The starting design, a 121-residue nanobody, sat across a strand and neighbouring helices of its target, the addiction module toxin RelE from the Patescibacteria group.

Target: MANSPKLNFVFSIEFKKILEKMAKKDKLGLKKIEDQIYKIISNPLVGKPLRNVMKNYRRVHIGHFVLVYKIENKEITFADYDHHDRIYKKYSFI

Starting design: EVQLVESGGRLVRTGGSLRLSCAASGDTVIFLIIGWFRQAPGKEREVVAEIFYLAGAPWHADFVKGRFTISRDNAKNTVYLQMNSLKPEDTAVYYCAARSLSNEENEYDHWGQGTQVTVSS

Backbone model:
Amino acid sequence: MANSPKLNFVFSIEFKKILEKMAKKDKLGLKKIEDQIYKIISNPLVGKPLRNVMKNYRRVHIGHFVLVYKIENKEITFADYDHHDRIYKKYSFI
Amino acid sequence: EVQLVESGGRLVRTGGSLRLSCAASGDTVIFLIIGWFRQAPGKEREVVAEIFYLAGAPWHADFVKGRFTISRDNAKNTVYLQMNSLKPEDTAVYYCAARSLSNEENEYDHWGQGTQVTVSS
Repeated sequence: MANSPKLNFVFSIEFKKILEKMAKKDKLGLKKIEDQIYKIISNPLVGKPLRNVMKNYRRVHIGHFVLVYKIENKEITFADYDHHDRIYKKYSFI
Repeated sequence: EVQLVESGGRLVRTGGSLRLSCAASGDTVIFLIIGWFRQAPGKEREVVAEIFYLAGAPWHADFVKGRFTISRDNAKNTVYLQMNSLKPEDTAVYYCAARSLSNEENEYDHWGQGTQVTVSS
């Protein structure tokens, strides 16, 4: 019998810092991120590719913000969270 | 400092119900996930259920689906495990544990002392 997956994920150092700041002043935003993390670990392909050349990186929108994650060797790493304008500018040069 | 304290474990009959509580104290740690684990004598500790602390989204192990429900009280720093249709094989020490925001690893970094659940025939 296949076991159900554990709630298994990793945070990048940068993403962890973002969440630590949010925990002090935006718990509602953090709750929304937790909701999306749950959906993503249940179905990692729910997000869309961030860019064609970044095959392992995917993203979902949370309002005007974007949560970026990658899937590598069946491990999910949450990597970035910011306003969509800044996210798409940041990753346009890769 | 964060402390997790379980309560509610006791002797119940087969088919009975029981609710365990996990109370968190401390004011500087942000939990991501609270989990319930159990360990029966001579067996390895195993995860029973997990819940996202803020969102309240749950996960349950297959061997307890339909019988146990993890939940969170929004007004209190308390997570529950409702245990229904109890069987003798559910006899174990039950632990609550937390994965904190400060923990880089995919591991539980805070553990309670445990509460004994005994299910008699």

All structures and binding outcomes here came from computation, not measurement. Numbering is sequential along each chain and follows no antibody scheme.

From CDR2, Phe52 lay against a largely hydrophobic target patch of Leu7, Phe9, Glu34, Ile37, Tyr38 and Ile41, while the backbones of binder Leu54 and Ala55 hydrogen-bonded to target Glu34. From CDR1, Leu32 and Ile33 covered target Leu7, Phe9 and Phe11. In CDR3, Leu101 rested on target Phe11 and Leu19, and Arg99 and Asn106 bonded to the target's Leu7 backbone and Asn8, respectively. Each candidate was made from, and compared with, the best design so far, called the parent sequence.

## Candidate 1

With Tyr53 to Arg and Leu54 to Arg, the binder was predicted to grip the target less well. No reliable pose emerged. Leu54 had lain against target Leu30, Lys31 and Glu34, whereas Tyr53 only grazed Glu34, so losing the leucine may have mattered more, though the two effects could not be separated.

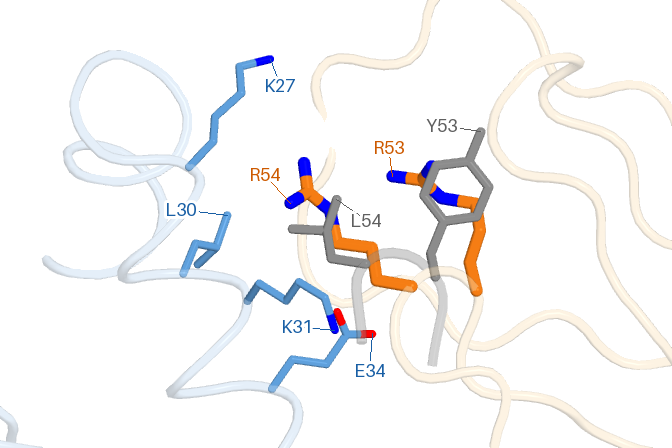
Leu54 to Arg and Tyr53 to Arg near target Lys27, Leu30, Lys31 and Glu34, with old side chains gray, new ones orange and target residues blue. Here and below, any dashes link polar atoms that lie close in one sampled model; the description keeps to bonds found in a majority of the models.

## Candidate 2

Adopting Ala57 to Ile and Trp59 to Thr was expected to loosen the hold. Ile57 reached target Asp35 as well as Tyr38, but Thr59 traded tryptophan's contacts with target Ser4 and Leu7 for Tyr38. The backbone of binder Pro58 also lost its hydrogen bond to that tyrosine, suggesting a poorer fit around the ring.

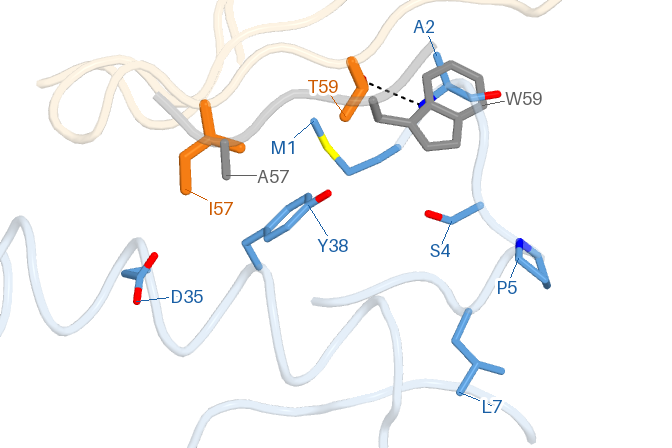
Trp59 to Thr and Ala57 to Ile near target Ser4, Leu7, Asp35 and Tyr38.

## Candidate 3

For Ile33 to Glu, the computed change in binding was a large decrease. Isoleucine had covered target Leu7 and Phe9, and the variant could not be placed with confidence. Burying a carboxylate against those hydrocarbon side chains would probably strip away its water with nothing in return.

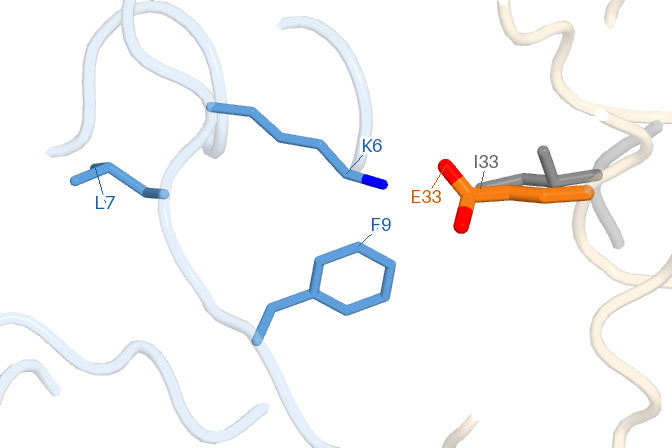
Ile33 to Glu near target Lys6, Leu7 and Phe9.

## Candidate 4

The variant with Tyr53 to Thr and Asn103 to Arg was modelled as a much weaker binder than the parent sequence. The original residues only brushed target Glu34 and Lys16, respectively, and the new pose was uncertain. Arginine might have repelled the lysine, but such slight contacts did not explain the loss.

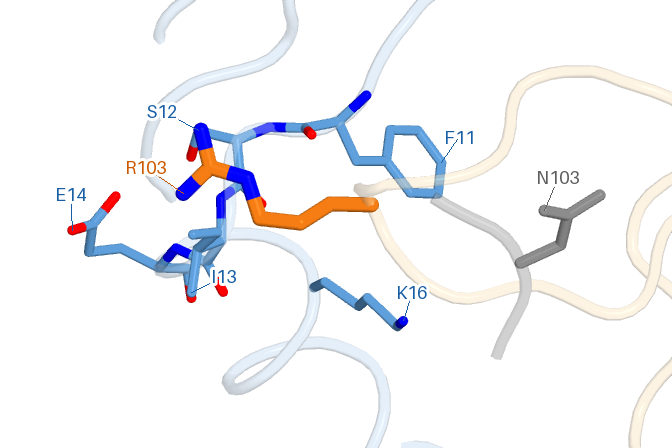
Asn103 to Arg, laid onto the earlier pose, near target Ile13, Glu14 and Lys16.

## Candidate 5

With Phe31 to Ile and Asn106 to Ser, the predicted grip improved, and both were carried forward. Ser106 kept the hydrogen bond to target Asn8, though not the packing, and both it and binder Arg99 gained bonds to the target's Phe9 backbone. Phe31 had scarcely met target Glu34, and Ile31 made no lasting contact. Better bonding along the strand was a plausible cause, but neither substitution was tested alone.

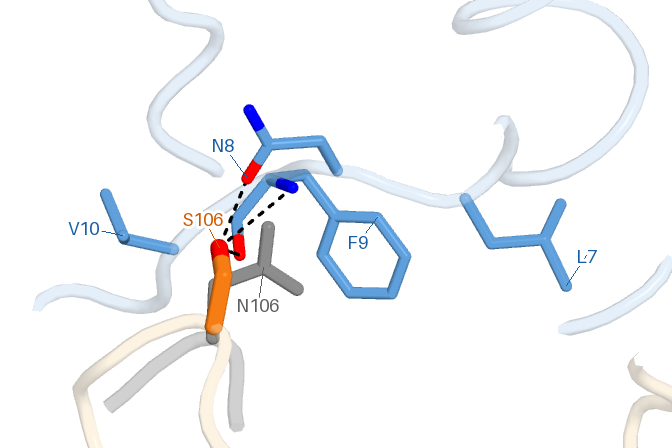
Asn106 to Ser near target Asn8, Phe9 and Val10.

## Candidate 6

Taking up Ala55 to Thr and Ser106 to Tyr was expected to leave the target far more weakly held. Thr55 preserved alanine's contacts. Tyr106 leaned on target Asn8 and Val10 without serine's hydrogen bonds, and binder Glu50 lost its bond to the target's Leu7 backbone. The added packing apparently did not compensate.

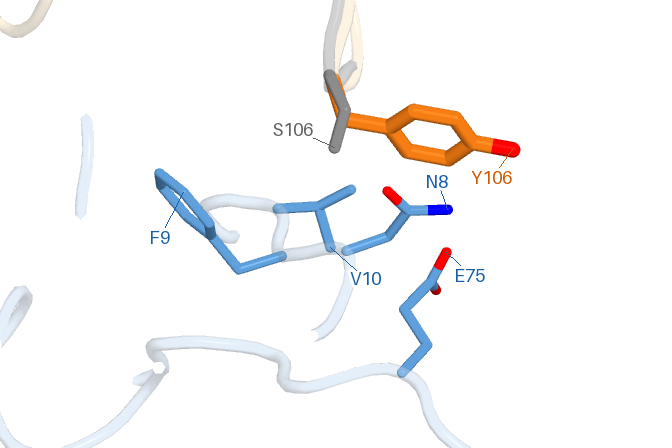
Ser106 to Tyr near target Asn8, Phe9 and Val10.

## Candidate 7

For Val29 to Ser, the computed change was an increase in binding, and serine joined the parent sequence. Both side chains only skimmed target Ala23 and Lys27. The gains appeared in CDR3, where Glu104 formed a backbone-to-backbone hydrogen bond with target Phe11 and met target Ile13, and Ser106 settled against target Asn8. A small polar residue may have suited this edge, but local contacts did not explain the distant changes.

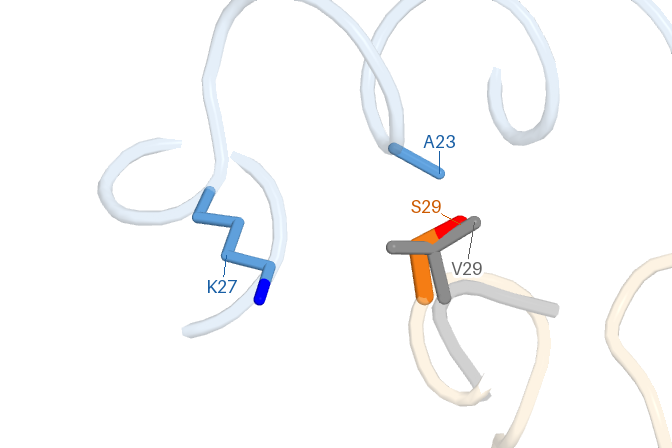
Val29 to Ser near target Ala23 and Lys27.

## Candidate 8

The variant carrying Leu54 to Asp and Ala55 to Glu was predicted to bind far more weakly than the parent sequence. It had no dependable pose. The original pair had lain along the target helix bearing Glu34 and Asp35, so the new carboxylates probably met charge repulsion while also giving up leucine's packing.

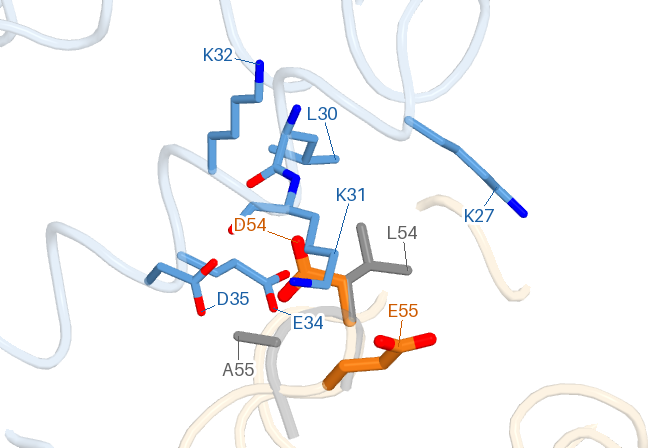
Leu54 to Asp and Ala55 to Glu, laid onto the earlier pose, near target Lys31, Glu34 and Asp35.

## Candidate 9

With Phe52 to Trp and Pro58 to Val, the modelled grip was much poorer. Trp52 kept most of phenylalanine's contacts but lost target Leu7, as did binder Ile33, and Val58 lacked the backbone bond to target Tyr38. Binder Glu50 gained a salt bridge to target Lys6 but lost its bond to that residue's backbone. Either the larger ring or the loss of proline's rigidity could have unsettled the loop.

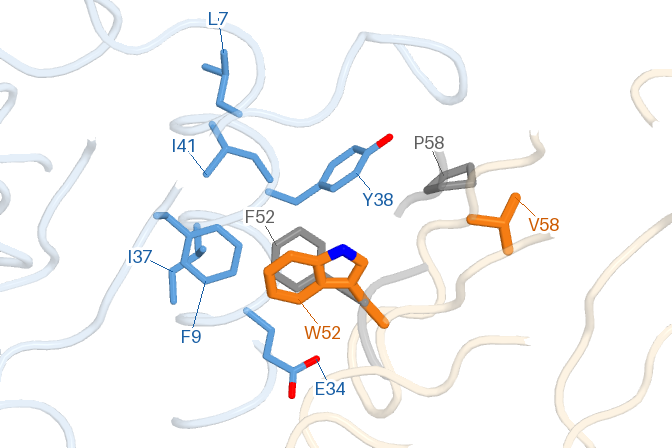
Phe52 to Trp and Pro58 to Val near target Leu7, Phe9, Ile37 and Tyr38.

## Candidate 10

Adopting Ala55 to Thr and Arg99 to Ile was expected to weaken the hold greatly. Thr55 stayed bonded to target Glu34 but exchanged target Asp35 for Lys31. Arg99 had lain on target Phe9 and bonded to its backbone, whereas Ile99 found no steady partner, and the binder shifted. The short, branched side chain may have lacked the reach, though threonine could also have contributed.

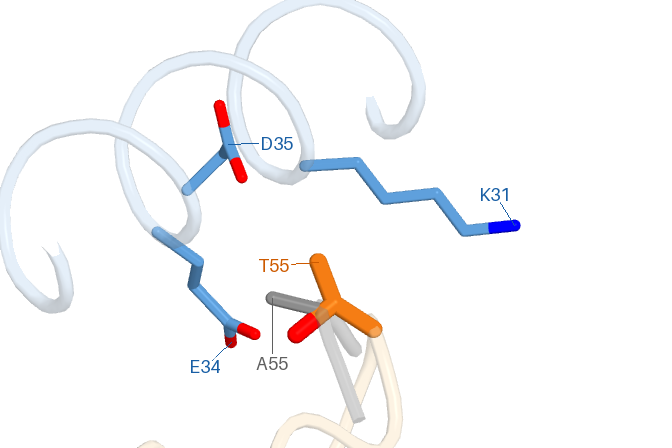
Ala55 to Thr near target Lys31, Glu34 and Asp35.

## Candidate 11

For Leu54 to Arg with Arg99 to Met, computed binding fell sharply. Arg54 retained leucine's contacts and added a salt bridge to target Glu34. Met99 left target Phe9 for Pro5, while binder Glu104 lost its links to target Phe11, Ile13 and Lys16. The new salt bridge seemingly could not offset the other changes.

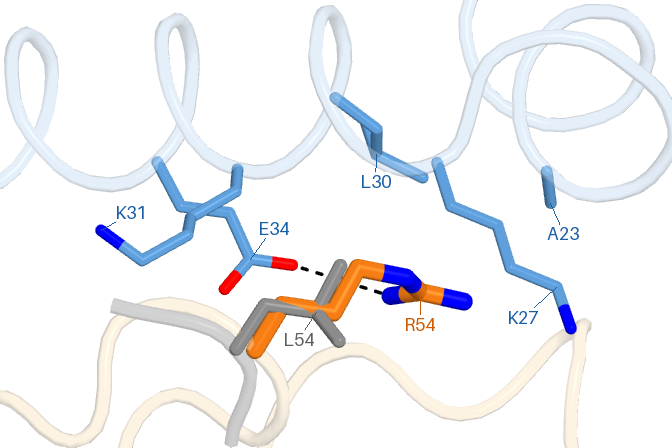
Leu54 to Arg near target Leu30, Lys31 and Glu34.

## Candidate 12

The Ala55 to Ile variant was modelled as a far weaker binder than the parent sequence. Isoleucine added contact with target Lys31 but lost the backbone hydrogen bond to target Glu34, and binder Glu50 and Glu104 lost bonds to the target backbone. Made alone, this substitution suggested little room for bulk against the helix, in keeping with the candidates containing Thr55 or Glu55.

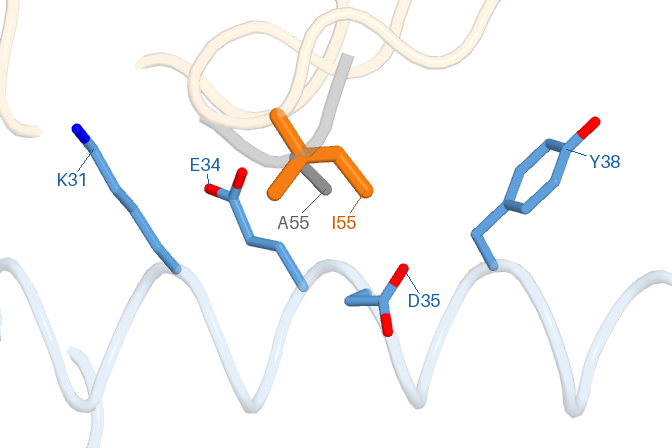
Ala55 to Ile near target Lys31, Glu34, Asp35 and Tyr38.

## Candidate 13

With Ser29 to Tyr and Ser102 to Pro, the binder was predicted to grip less firmly. Tyr29 made fuller contact than serine, reaching target Ala23 and Lys24, while position 102 stayed peripheral near target Glu20. However, binder Glu104 let go of target Phe11 and Ile13, and binder Phe52 lost target Ile41. Proline may have constrained CDR3 unfavorably, but its effect was not isolated.

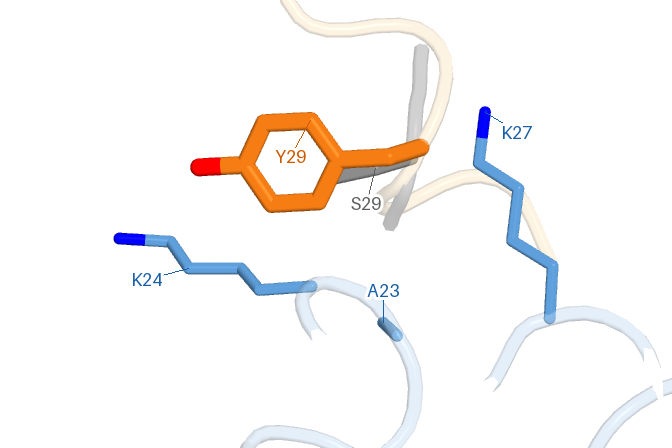
Ser29 to Tyr near target Ala23, Lys24 and Lys27.

## Candidate 14

Taking up Ser29 to Glu and Phe52 to Ile was expected to give a much looser hold. Glu29, like serine, hardly met the target. Ile52 kept target Leu7, Glu34 and Tyr38 but no longer reached Phe9, Ile37 or Ile41, suggesting that this patch needed the span of a ring as well as hydrophobicity.

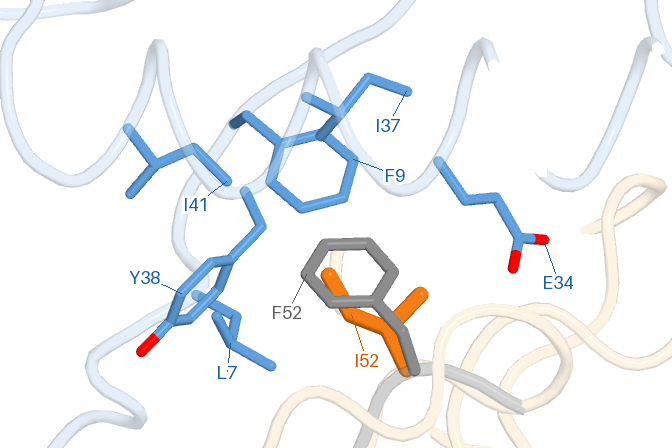
Phe52 to Ile near target Phe9, Ile37, Tyr38 and Ile41.

## Candidate 15

For Arg99 to Met with Ser106 to Asn, computed binding increased, and both entered the parent sequence. The binder shifted, with position 99 moving from target Phe9 to Phe11. Position 106 left target Asn8 to lie on Val10 and Phe11 and bond to the latter's backbone. Binder Ile33 also gained target Phe11 while losing Leu7. Met99 had earlier fared badly alongside Arg54, and Asn106 restored the starting residue, so their value probably depended on context.

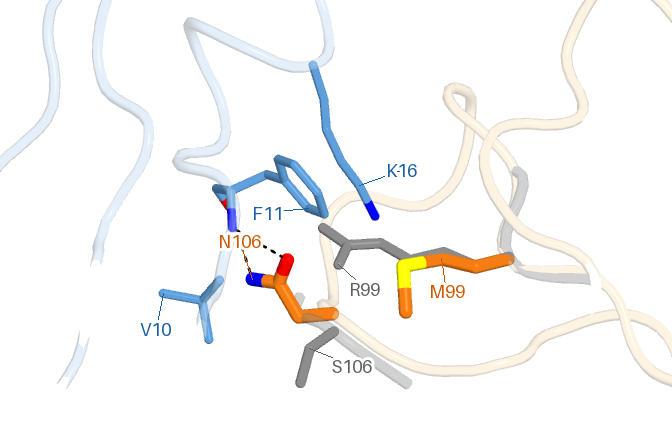
Ser106 to Asn and Arg99 to Met, with the old binder laid onto the new pose, near target Val10, Phe11 and Lys16.

## Candidate 16

The variant with Ser29 to Tyr and Asn106 to Trp was predicted to bind more weakly than the parent sequence. Tyr29 replaced serine's hydrogen bond to target Lys24 with packing. Trp106 spread onto target Pro5 and Phe9, bonding to target Ser4 and Phe9 instead of Phe11. The pose moved, and binder Asp27 lost its salt bridge to target Lys24, so the larger rings may have displaced more useful interactions than they added.

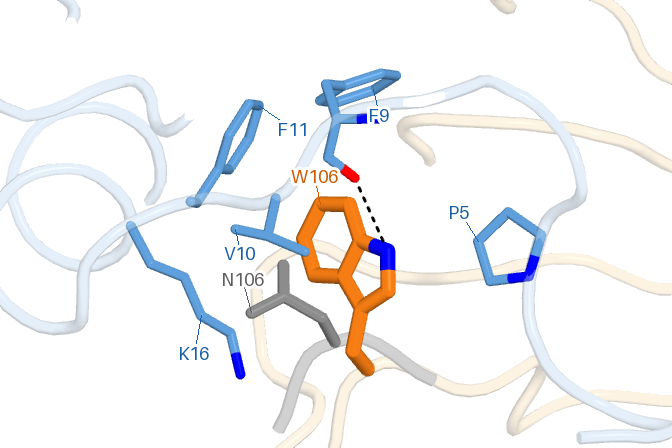
Asn106 to Trp near target Pro5, Phe9, Val10 and Phe11.

## Candidate 17

With Leu101 to Asn, the modelled grip was far worse. Leucine had rested on target Leu19 and Glu20, and no convincing pose remained without it. A shorter, polar amide was presumably a poor cover for the target's leucine.

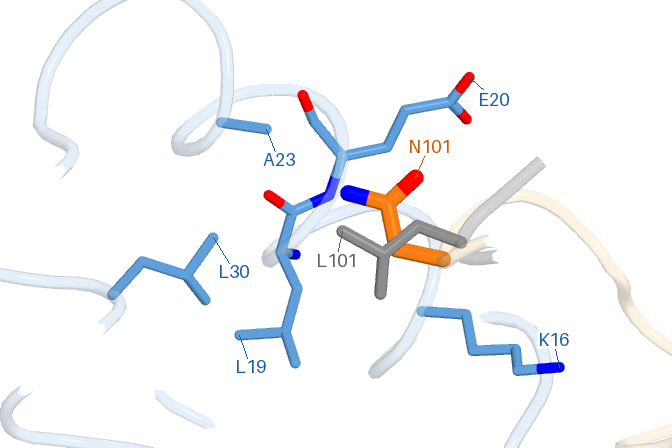
Leu101 to Asn, laid onto the earlier pose, near target Lys16, Leu19 and Glu20.

## Candidate 18

Adopting Tyr53 to Lys was expected to weaken the hold. Lysine, like tyrosine, only grazed target Glu34 and formed no salt bridge. Binder Phe52 gained target Ile41, while binder Ile33 lost target Phe11. These small changes offered no clear explanation.

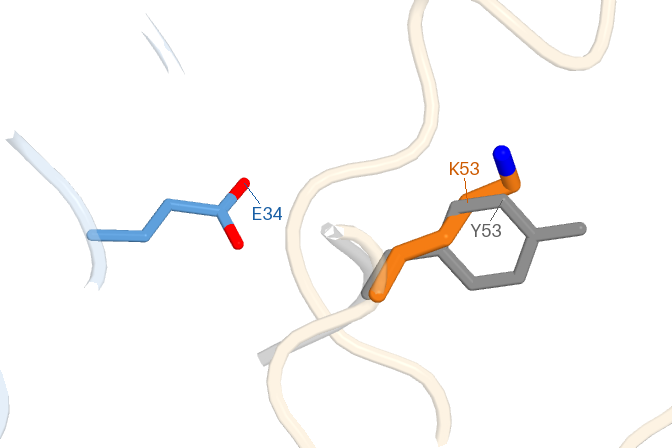
Tyr53 to Lys near target Glu34.

## What the target wanted

Candidate 15 ranked best overall, with a confidently modelled interface and far better predicted binding than the start. Its net substitutions were Val29 to Ser, Phe31 to Ile and Arg99 to Met.

Final design: EVQLVESGGRLVRTGGSLRLSCAASGDTSIILIIGWFRQAPGKEREVVAEIFYLAGAPWHADFVKGRFTISRDNAKNTVYLQMNSLKPEDTAVYYCAAMSLSNEENEYDHWGQGTQVTVSS

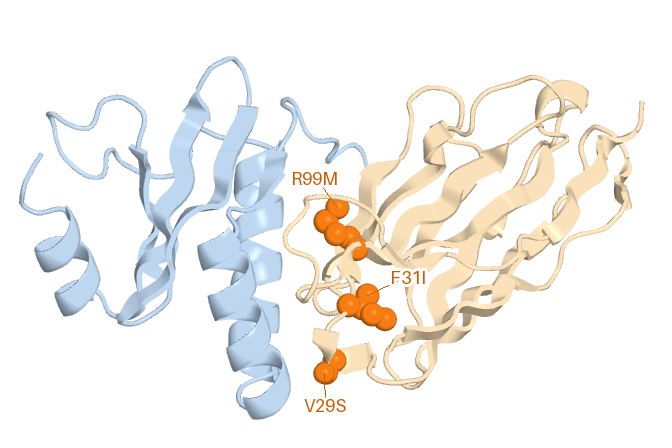
The final complex, with the target pale blue, the binder pale orange and side chains that differ from the start as orange spheres.

The predictions favored a hydrophobic centre on the binder: Phe52 on target Phe9, Ile37 and Tyr38, Ile33 and Met99 around target Phe11, and Leu101 on target Leu19. Along the helix, they favored binder Leu54 and a small Ala55, both with backbones bonded to target Glu34, and Pro58 bonded to target Tyr38. At the edges they favored compact polar side chains, with binder Asp27 and Ser29 engaging target Lys24 and binder Asn106 bonding to the target strand, while the CDR3 backbone held target Lys16.

Single substitutions argued against an acid at binder position 33, bulk at 55, a polar residue at 101 and lysine in place of Tyr53. Paired substitutions argued less directly against charge at 54, resizing Phe52, and large aromatics at 29 or 106. Extra packing or a new salt bridge generally failed to improve predicted binding when existing backbone hydrogen bonds were lost.